Designing a minibinder for the acetolactate synthase small subunit

The surface covered by this binder combined a largely hydrophobic helix face, an exposed strand edge and a neighboring patch with charged side chains. It belonged to the small subunit of bacterial acetolactate synthase, the regulatory part of an enzyme in branched-chain amino acid synthesis.

Target sequence: MSFIWIKSLKMNKIKEHYMSTTFSALVENKFWVLARISRLFSRHMFNIQSLSVAPTLDPNLSRMTIDVEEEPDRLQRMKIELSKVVNVVSVTICDKNEFVETEMVMVKINRTNPNFQSFLKEVERFQARVVYRHGDTEIFEFSGDSDAIQSFLDTSLAHEVEDIVRTGVVAMPKQETSAGVKK

Starting binder, 68 residues long: GYKITIGMNIVPDARGEEIVVLLLLNVNGKDYSKSERYPAAEYETMSEVFVLAVKSMEKLIDEAKAAQ

Modelled complex:
């Protein structure tokens, strides 16, 4: 137990001290931009909790959504460093009042799992939907805010599900802000 | 052109936490995907895994180019 805790503590130590903060960055859709950003994050050892990057409606641009647990000075450092990358068009720290944040998870469970029937009750309670059902394999999809997602993940672990995948947090502004108006 | 999607998260596991990486690639209308798992306990930060995820995407791009 102590050796397992020490390894886990090394990875998660900073995470336990700070609330999560979401960054939204608009980046050029080129592979080497992602490579540069990844090395920047690794060099500074930013405590990323999730990351997603996907194309926007503009084929030249992707939106990167990054969830981090860091103290305020390091959050500002991260914003500055990302902004210095020439292929990063914009960086915003998401205000919870001005952004909608969501995530999607999928969970695989086998019908042979002893917890299968009790998990089906949880699927109904969370209003998760079936996305695959064949043979002994069932896959359920759930979307929600960070609290709802964490609750569903905790439930899934307690039921010893076979597999879990997540998209990471995505964020969208509710409306234009005065700071983000015009280009 | 390329359309790259990367998702990276920590997920719970009975033996501890895992970092799950989802890689989606669209090249000239064709879709490619890969998922990878990394034991969270073996890395000091998820940022180290982000570097590995980008390397895995590079390999996926190379494989997609060879297939076309």
């Amino acid at each position: 137990m102590s050796f397992i805790w020490i390894k886990s503590l090394k990875m998660n130590k900073i995470k336990e001290h700070y609330m999560s903060t979401t960054f939204s960055a608009l980046v050029e859709n080129k592979f080497w931009v992602l490579a540069r950003i990844s090395r920047l994050f690794s060099r500074h050892m930013f405590n990323i909790q999730s990351l997603s990057v996907a194309p926007t409606l503009d084929p030249n641009l992707s939106r990167m959504t990054i969830d981090v647990e860091e103290e305020p000075d390091r959050l500002q450092r991260m914003k500055i460093e990302l902004s210095k990358v020439v292929n990063v068009v914009s960086v915003t720290i998401c205000d919870k009042n001005e952004f909608v944040e969501t995530e999607m998870v999928m969970v695989k469970i086998n019908r042979t799992n002893p917890n299968f029937q009790s998990f089906l009750k949880e699927v109904e309670r969370f209003q998760a939907r079936v996305v695959y059902r064949h043979g002994d394999t069932e896959i359920f999809e759930f979307s929600g805010d960070s609290d709802a997602i964490q609750s569903f993940l905790d439930t899934s672990l307690a039921h010893e599900v076979e597999d879990i995948v997540r998209t990471g947090v995505v964020a969208m502004p509710k409306q234009e802000t005065s700071a983000g108006v015009k280009k | 052109g390329y359309k790259i999607t990367i998702g990276m998260n920590i997920v719970p596991d009975a033996r501890g936490e895992e970092i799950v990486v989802l890689l989606l690639l669209n090249v000239n209308g064709k879709d490619y995907s890969k998922s990878e798992r990394y034991p969270a306990a073996e890395y000091e930060t998820m940022s180290e895994v982000f570097v590995l995820a980008v390397k895995s995407m590079e390999k996926l791009i190379d494989e997609a180019k060879a297939a076309q």

All structures here were modeled, and their effects on binding are estimates that have not been tested experimentally.

At the start, the binder's first strand paired with the target's strand edge through backbone hydrogen bonds to L51 and V53, then continued toward the target's I164 and R166. The binder's helix covered target residues from F31 to Q49. Each design made one replacement in the parent sequence, meaning the best sequence found up to that point.

The first design made the replacement M46I in the binder's helix, and predicted affinity rose. Methionine had rested against the target's I48 and Q49. Isoleucine kept only I48, while the binder's I10 picked up Q49. The shorter, branched side chain may have covered the hydrophobic spot while leaving room for the strand. M46I entered the parent sequence.

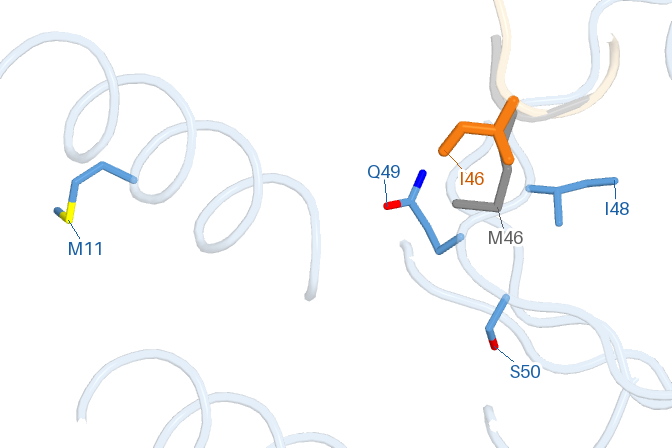
M46I beside target residues I48, Q49 and S50, with the old side chain in gray, the new one in orange and the target's residues in blue. The close-ups each come from a single predicted structure, whose polar contacts are dashed; a bond that most other predictions lack is treated as absent in the text.

For S47G, one step along the helix, the predicted effect was negative. Serine had hydrogen-bonded to the backbone of the target's F41 and F46 and sat against F41 and S42. Glycine only grazed the target's S38, F41 and S42. Losing the hydroxyl probably removed an anchor, and glycine also tends to destabilize helices. Serine stayed.

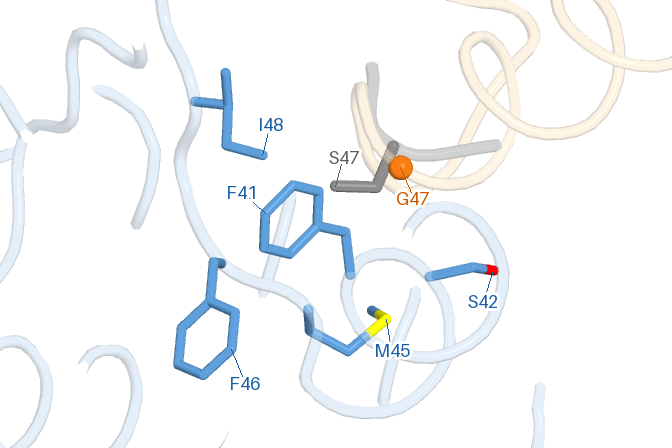
S47G with target residues F41, S42 and F46.

With N9Q in the binder's first strand, predicted affinity fell steeply. Asparagine had touched the target's S50 and R166 and hydrogen-bonded to the R166 backbone. The variant could not be placed reliably, so its contacts are unknown. Glutamine carries the same amide one carbon farther out, perhaps too far for that bond. The replacement was dropped.

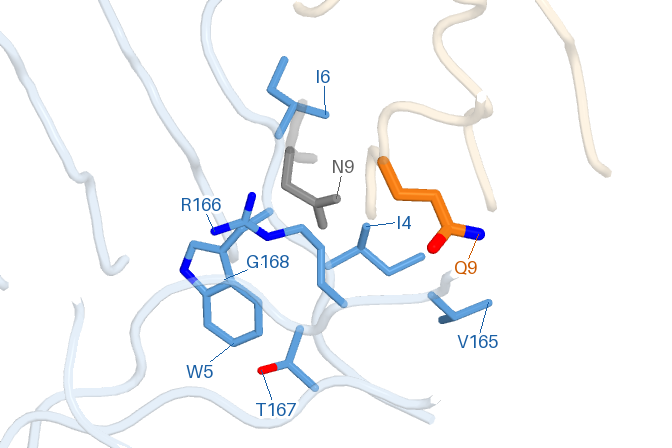
N9Q with target residues V165, R166, T167 and G168.

V51M, in the middle of the binder's helix, had a strongly negative predicted effect. Valine had lain against the target's S38, whereas the methionine variant gave no dependable binding arrangement. A long side chain may not fit where the helices approach each other, and the parent sequence kept valine.

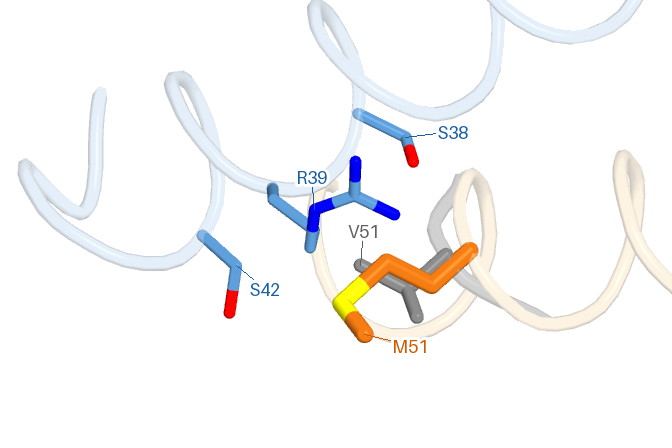
V51M with target residues S38, R39 and S42.

The next design carried P12N, at the end of the binder's first strand, and predicted affinity fell. Proline had brushed the target's L157 and I164, and asparagine brushed only L157. Elsewhere, the binder's Y2 lost its backbone hydrogen bond to target N29, and its V11 lost contact with target R166. Proline, which was retained, may have mattered more for shaping the strand than for touching the target.

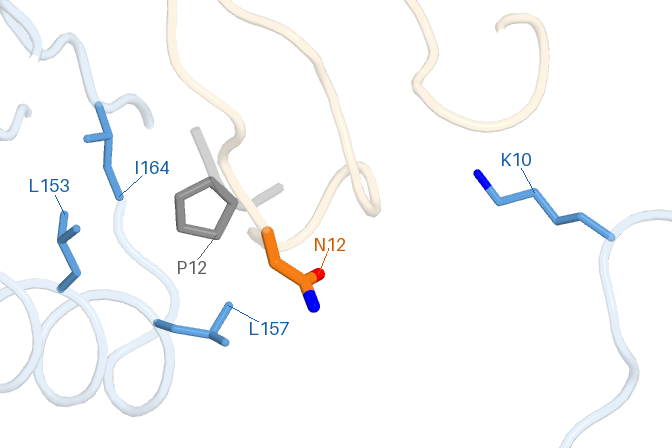
P12N with target residues L153, L157 and I164.

At the other end of that strand, I4F had a negative predicted effect. Isoleucine had contacted the target's F31, and phenylalanine reached N29, K30 and L34 as well. However, the binder's N9 and V11 came away from target S50 and R166, respectively, and its R37 lost a hydrogen bond to the backbone of target I164. Accommodating the ring may have disturbed the rest of the interface, so extra local contact was a poor guide. Isoleucine remained.

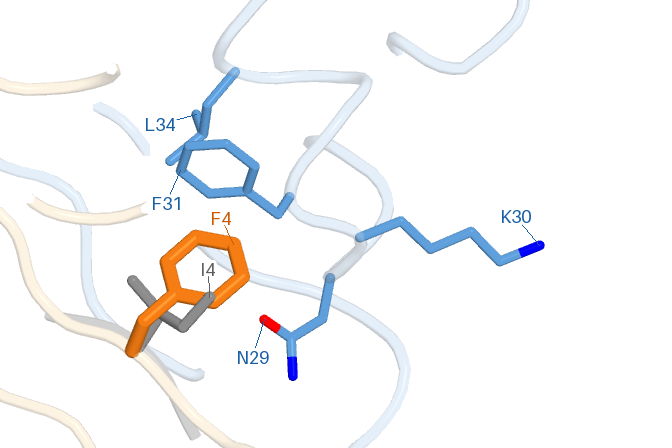
I4F with target residues N29, K30, F31 and L34.

E44K reversed a charge in the loop before the binder's helix, and predicted affinity rose. Glutamate had leaned on the target's M45, while lysine found no lasting partner. The binder's F50 gained contact with target M64, but its N9 left target S50, its T45 left target M45, and its R37 lost the bond to target I164. These contacts do not readily explain the gain. E44K joined M46I in the parent sequence.

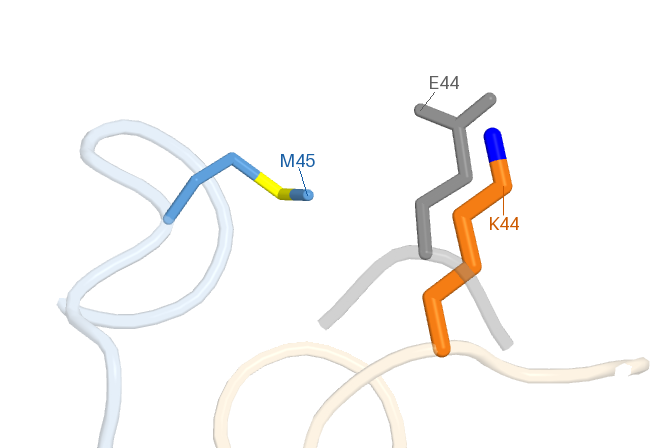
E44K with target residue M45.

When V11E placed an acid in the binder's first strand, predicted affinity fell sharply. Valine had nestled against the target's R166. Although glutamate can pair with arginine, the variant yielded no trustworthy model of the complex. Valine probably suited both the strand and the nonpolar stem of the arginine better, and it was kept.

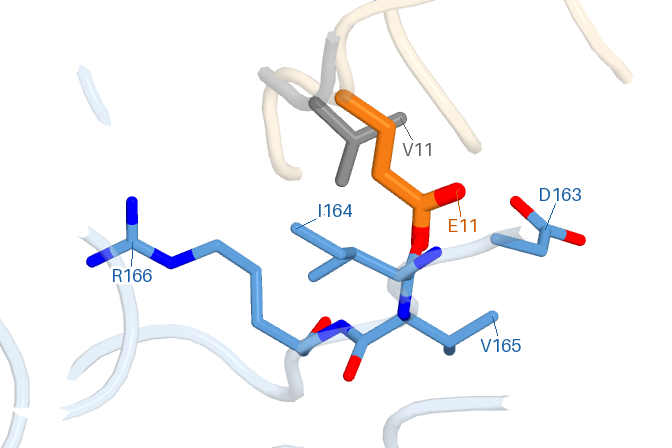
V11E laid onto the earlier design's pose, with target residues D163, I164, V165 and R166.

The predicted effect of V54I, in the binder's helix, was negative. Both side chains touched the target's F31, L34 and A35, but the binder's I10 lost contact with target Q49. The extra methyl group may have crowded an already filled site, although the local contacts do not settle this. The parent sequence retained valine.

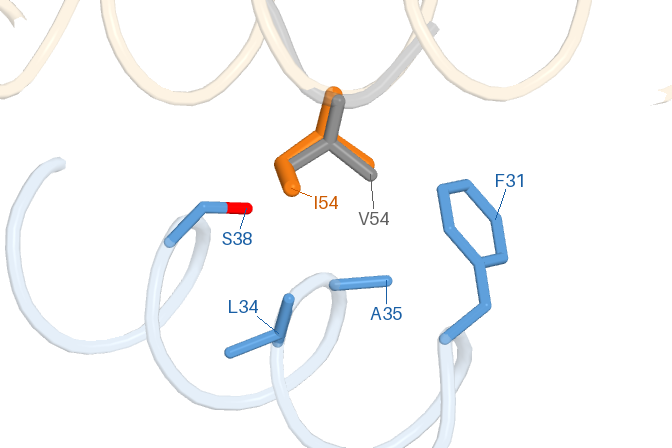
V54I with target residues F31, L34 and A35.

Back in the binder's first strand, N9D had a large negative predicted effect and was discarded. Asparagine had still been touching the target's R166 and bonding to its backbone, while the aspartate variant had no reliable placement. Aspartate is similar in size, but it is charged and lacks the amide's hydrogen bond donor. Together with N9Q, this suggested that the site needed both the length and the chemistry of asparagine.

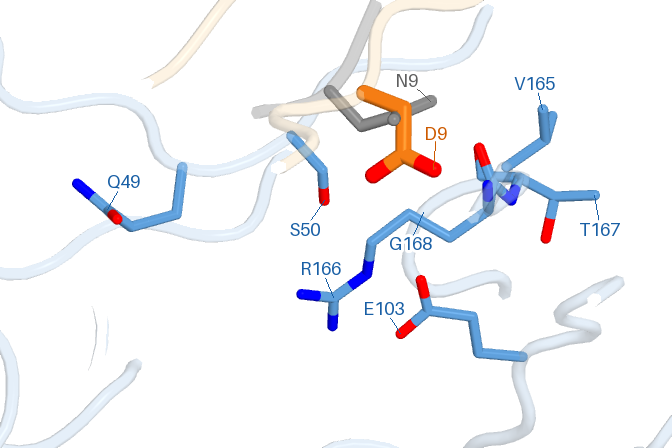
N9D laid onto the earlier design's pose, with target residues S50, E103, R166 and T167.

G7V, in the same strand, left predicted affinity about the same. Glycine had only skimmed the target's L51 and S52, and valine settled against its T167. The binder's N9 regained target S50, but its M8 lost target L51. The gains and losses may have canceled, and the replacement was not carried forward.

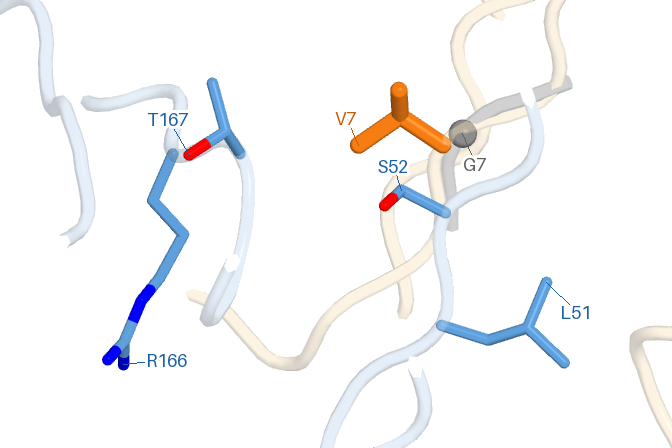
G7V with target residues L51, S52 and T167.

With Y2M, in the loop at the binder's N terminus, the predicted effect was positive. Tyrosine had made a backbone hydrogen bond to the target's N29. Methionine made no persistent contact, but the binder shifted on the target. Its I4 took over the bond to N29, its I6 replaced I4 against target F31, and its M8 paired backbone to backbone with target V53. The binder's K3 and T5 left target P55 and A54, respectively. The benefit probably came from this realignment of the strand, and Y2M was added to the parent sequence.

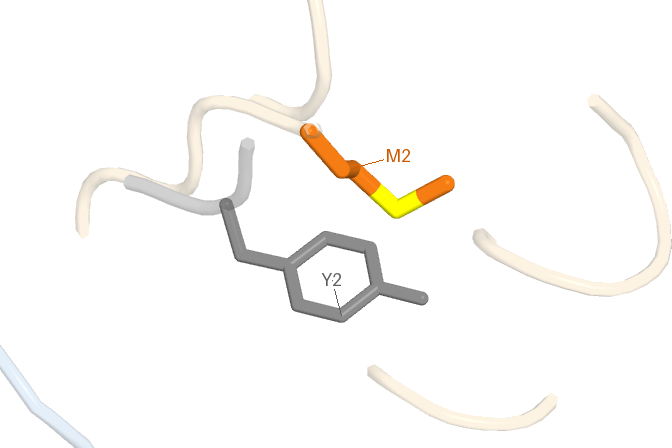
Y2M with the old binder laid onto the new pose and no target residue close enough to be drawn.

S35R, in the binder's third strand, had a roughly neutral predicted effect. Serine had lacked a regular partner, whereas arginine formed a salt bridge with the target's D163. The binder's N9 gained contact with target T167, and its A14 lost target I164. Salt bridges near water often add little, which may have been the case here. Serine stayed.

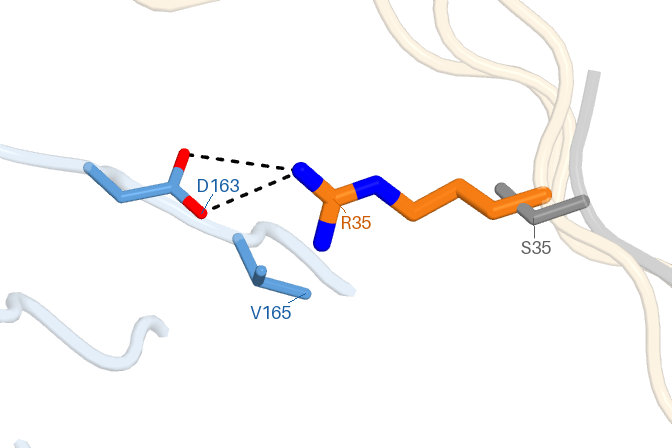
S35R with target residues D163 and V165.

After P12W, at the end of the binder's first strand, predicted affinity hardly moved. In the shifted arrangement, proline had lightly touched the target's Q49 and R166. Tryptophan made fuller contact with Q49, but the binder's M8 lost target L51 and its T45 lost target M45. The large ring may have compensated for losing proline in a way that asparagine had not, although the two were tried in different parent sequences. Proline was kept.

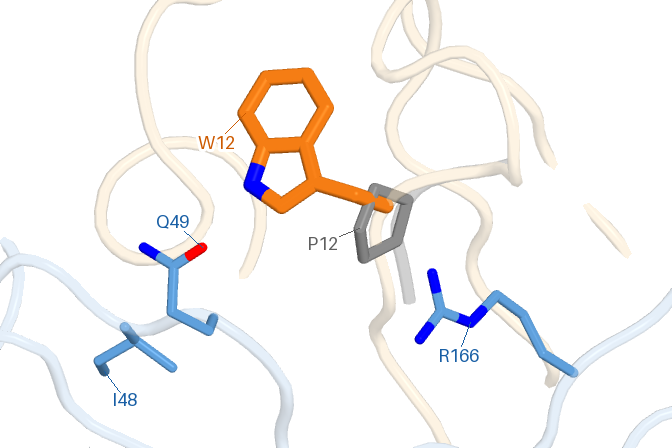
P12W with target residues I48, Q49 and R166.

M2E, in the binder's N-terminal loop, left predicted affinity essentially unchanged. Neither side chain held a consistent contact with the target. Since such different residues performed alike, the earlier gain at this position probably owed more to removing tyrosine than to adding methionine. The parent sequence kept methionine.

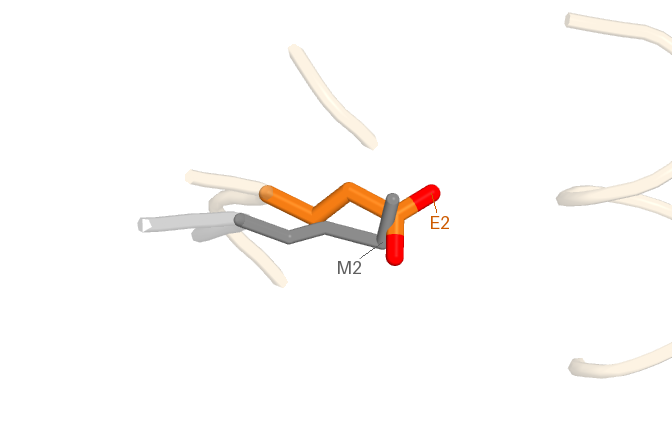
M2E, with no target residue near enough to be shown.

The best design combined M46I, E44K and Y2M. Its predicted affinity was far above that of the starting binder, and its interface was modeled with confidence.

Final binder: GMKITIGMNIVPDARGEEIVVLLLLNVNGKDYSKSERYPAAEYKTISEVFVLAVKSMEKLIDEAKAAQ

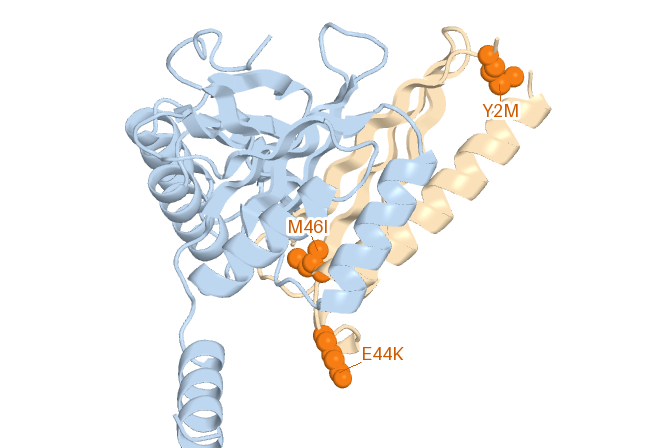
The whole final complex, with the target in pale blue, the binder in pale orange and the side chains changed by Y2M, E44K and M46I as orange spheres.

For this target, the predictions favored a strand paired along the exposed edge and a closely fitted helix beside it. In the final strand, the binder's M8 and I10 supplied backbone hydrogen bonds and hydrophobic contact at target V53 and L51, while its I4 bonded to target N29 and its I6 covered target F31. Among the residues tried, binder position 9 favored asparagine, which ended up bonded to the backbone of target T167, and position 11 favored nonpolar valine against target R166.

Along the binder's helix, the predictions favored isoleucine at 46 against target I48, a hydrogen-bonding serine at 47 by the backbone of target F46, and compact valines at 51 and 54, facing target S38 and L34 with A35, respectively. The binder's F50, never replaced, spanned the target's I37, S38, F41 and L51. In the binder's loops, lysine was preferred to glutamate at 44, where it touched target M45 in the final model, and methionine or glutamate served about equally at 2 in place of tyrosine.

The replacements to avoid, by these predictions, were those that added bulk at binder positions 4, 51 or 54, removed the hydroxyl at 47, lengthened the amide at 9, put an acid at 9 or 11, or put asparagine at 12. New contacts from positions 7, 12 and 35 brought no clear predicted gain, so each added contact had to be weighed against what the rest of the interface gave up.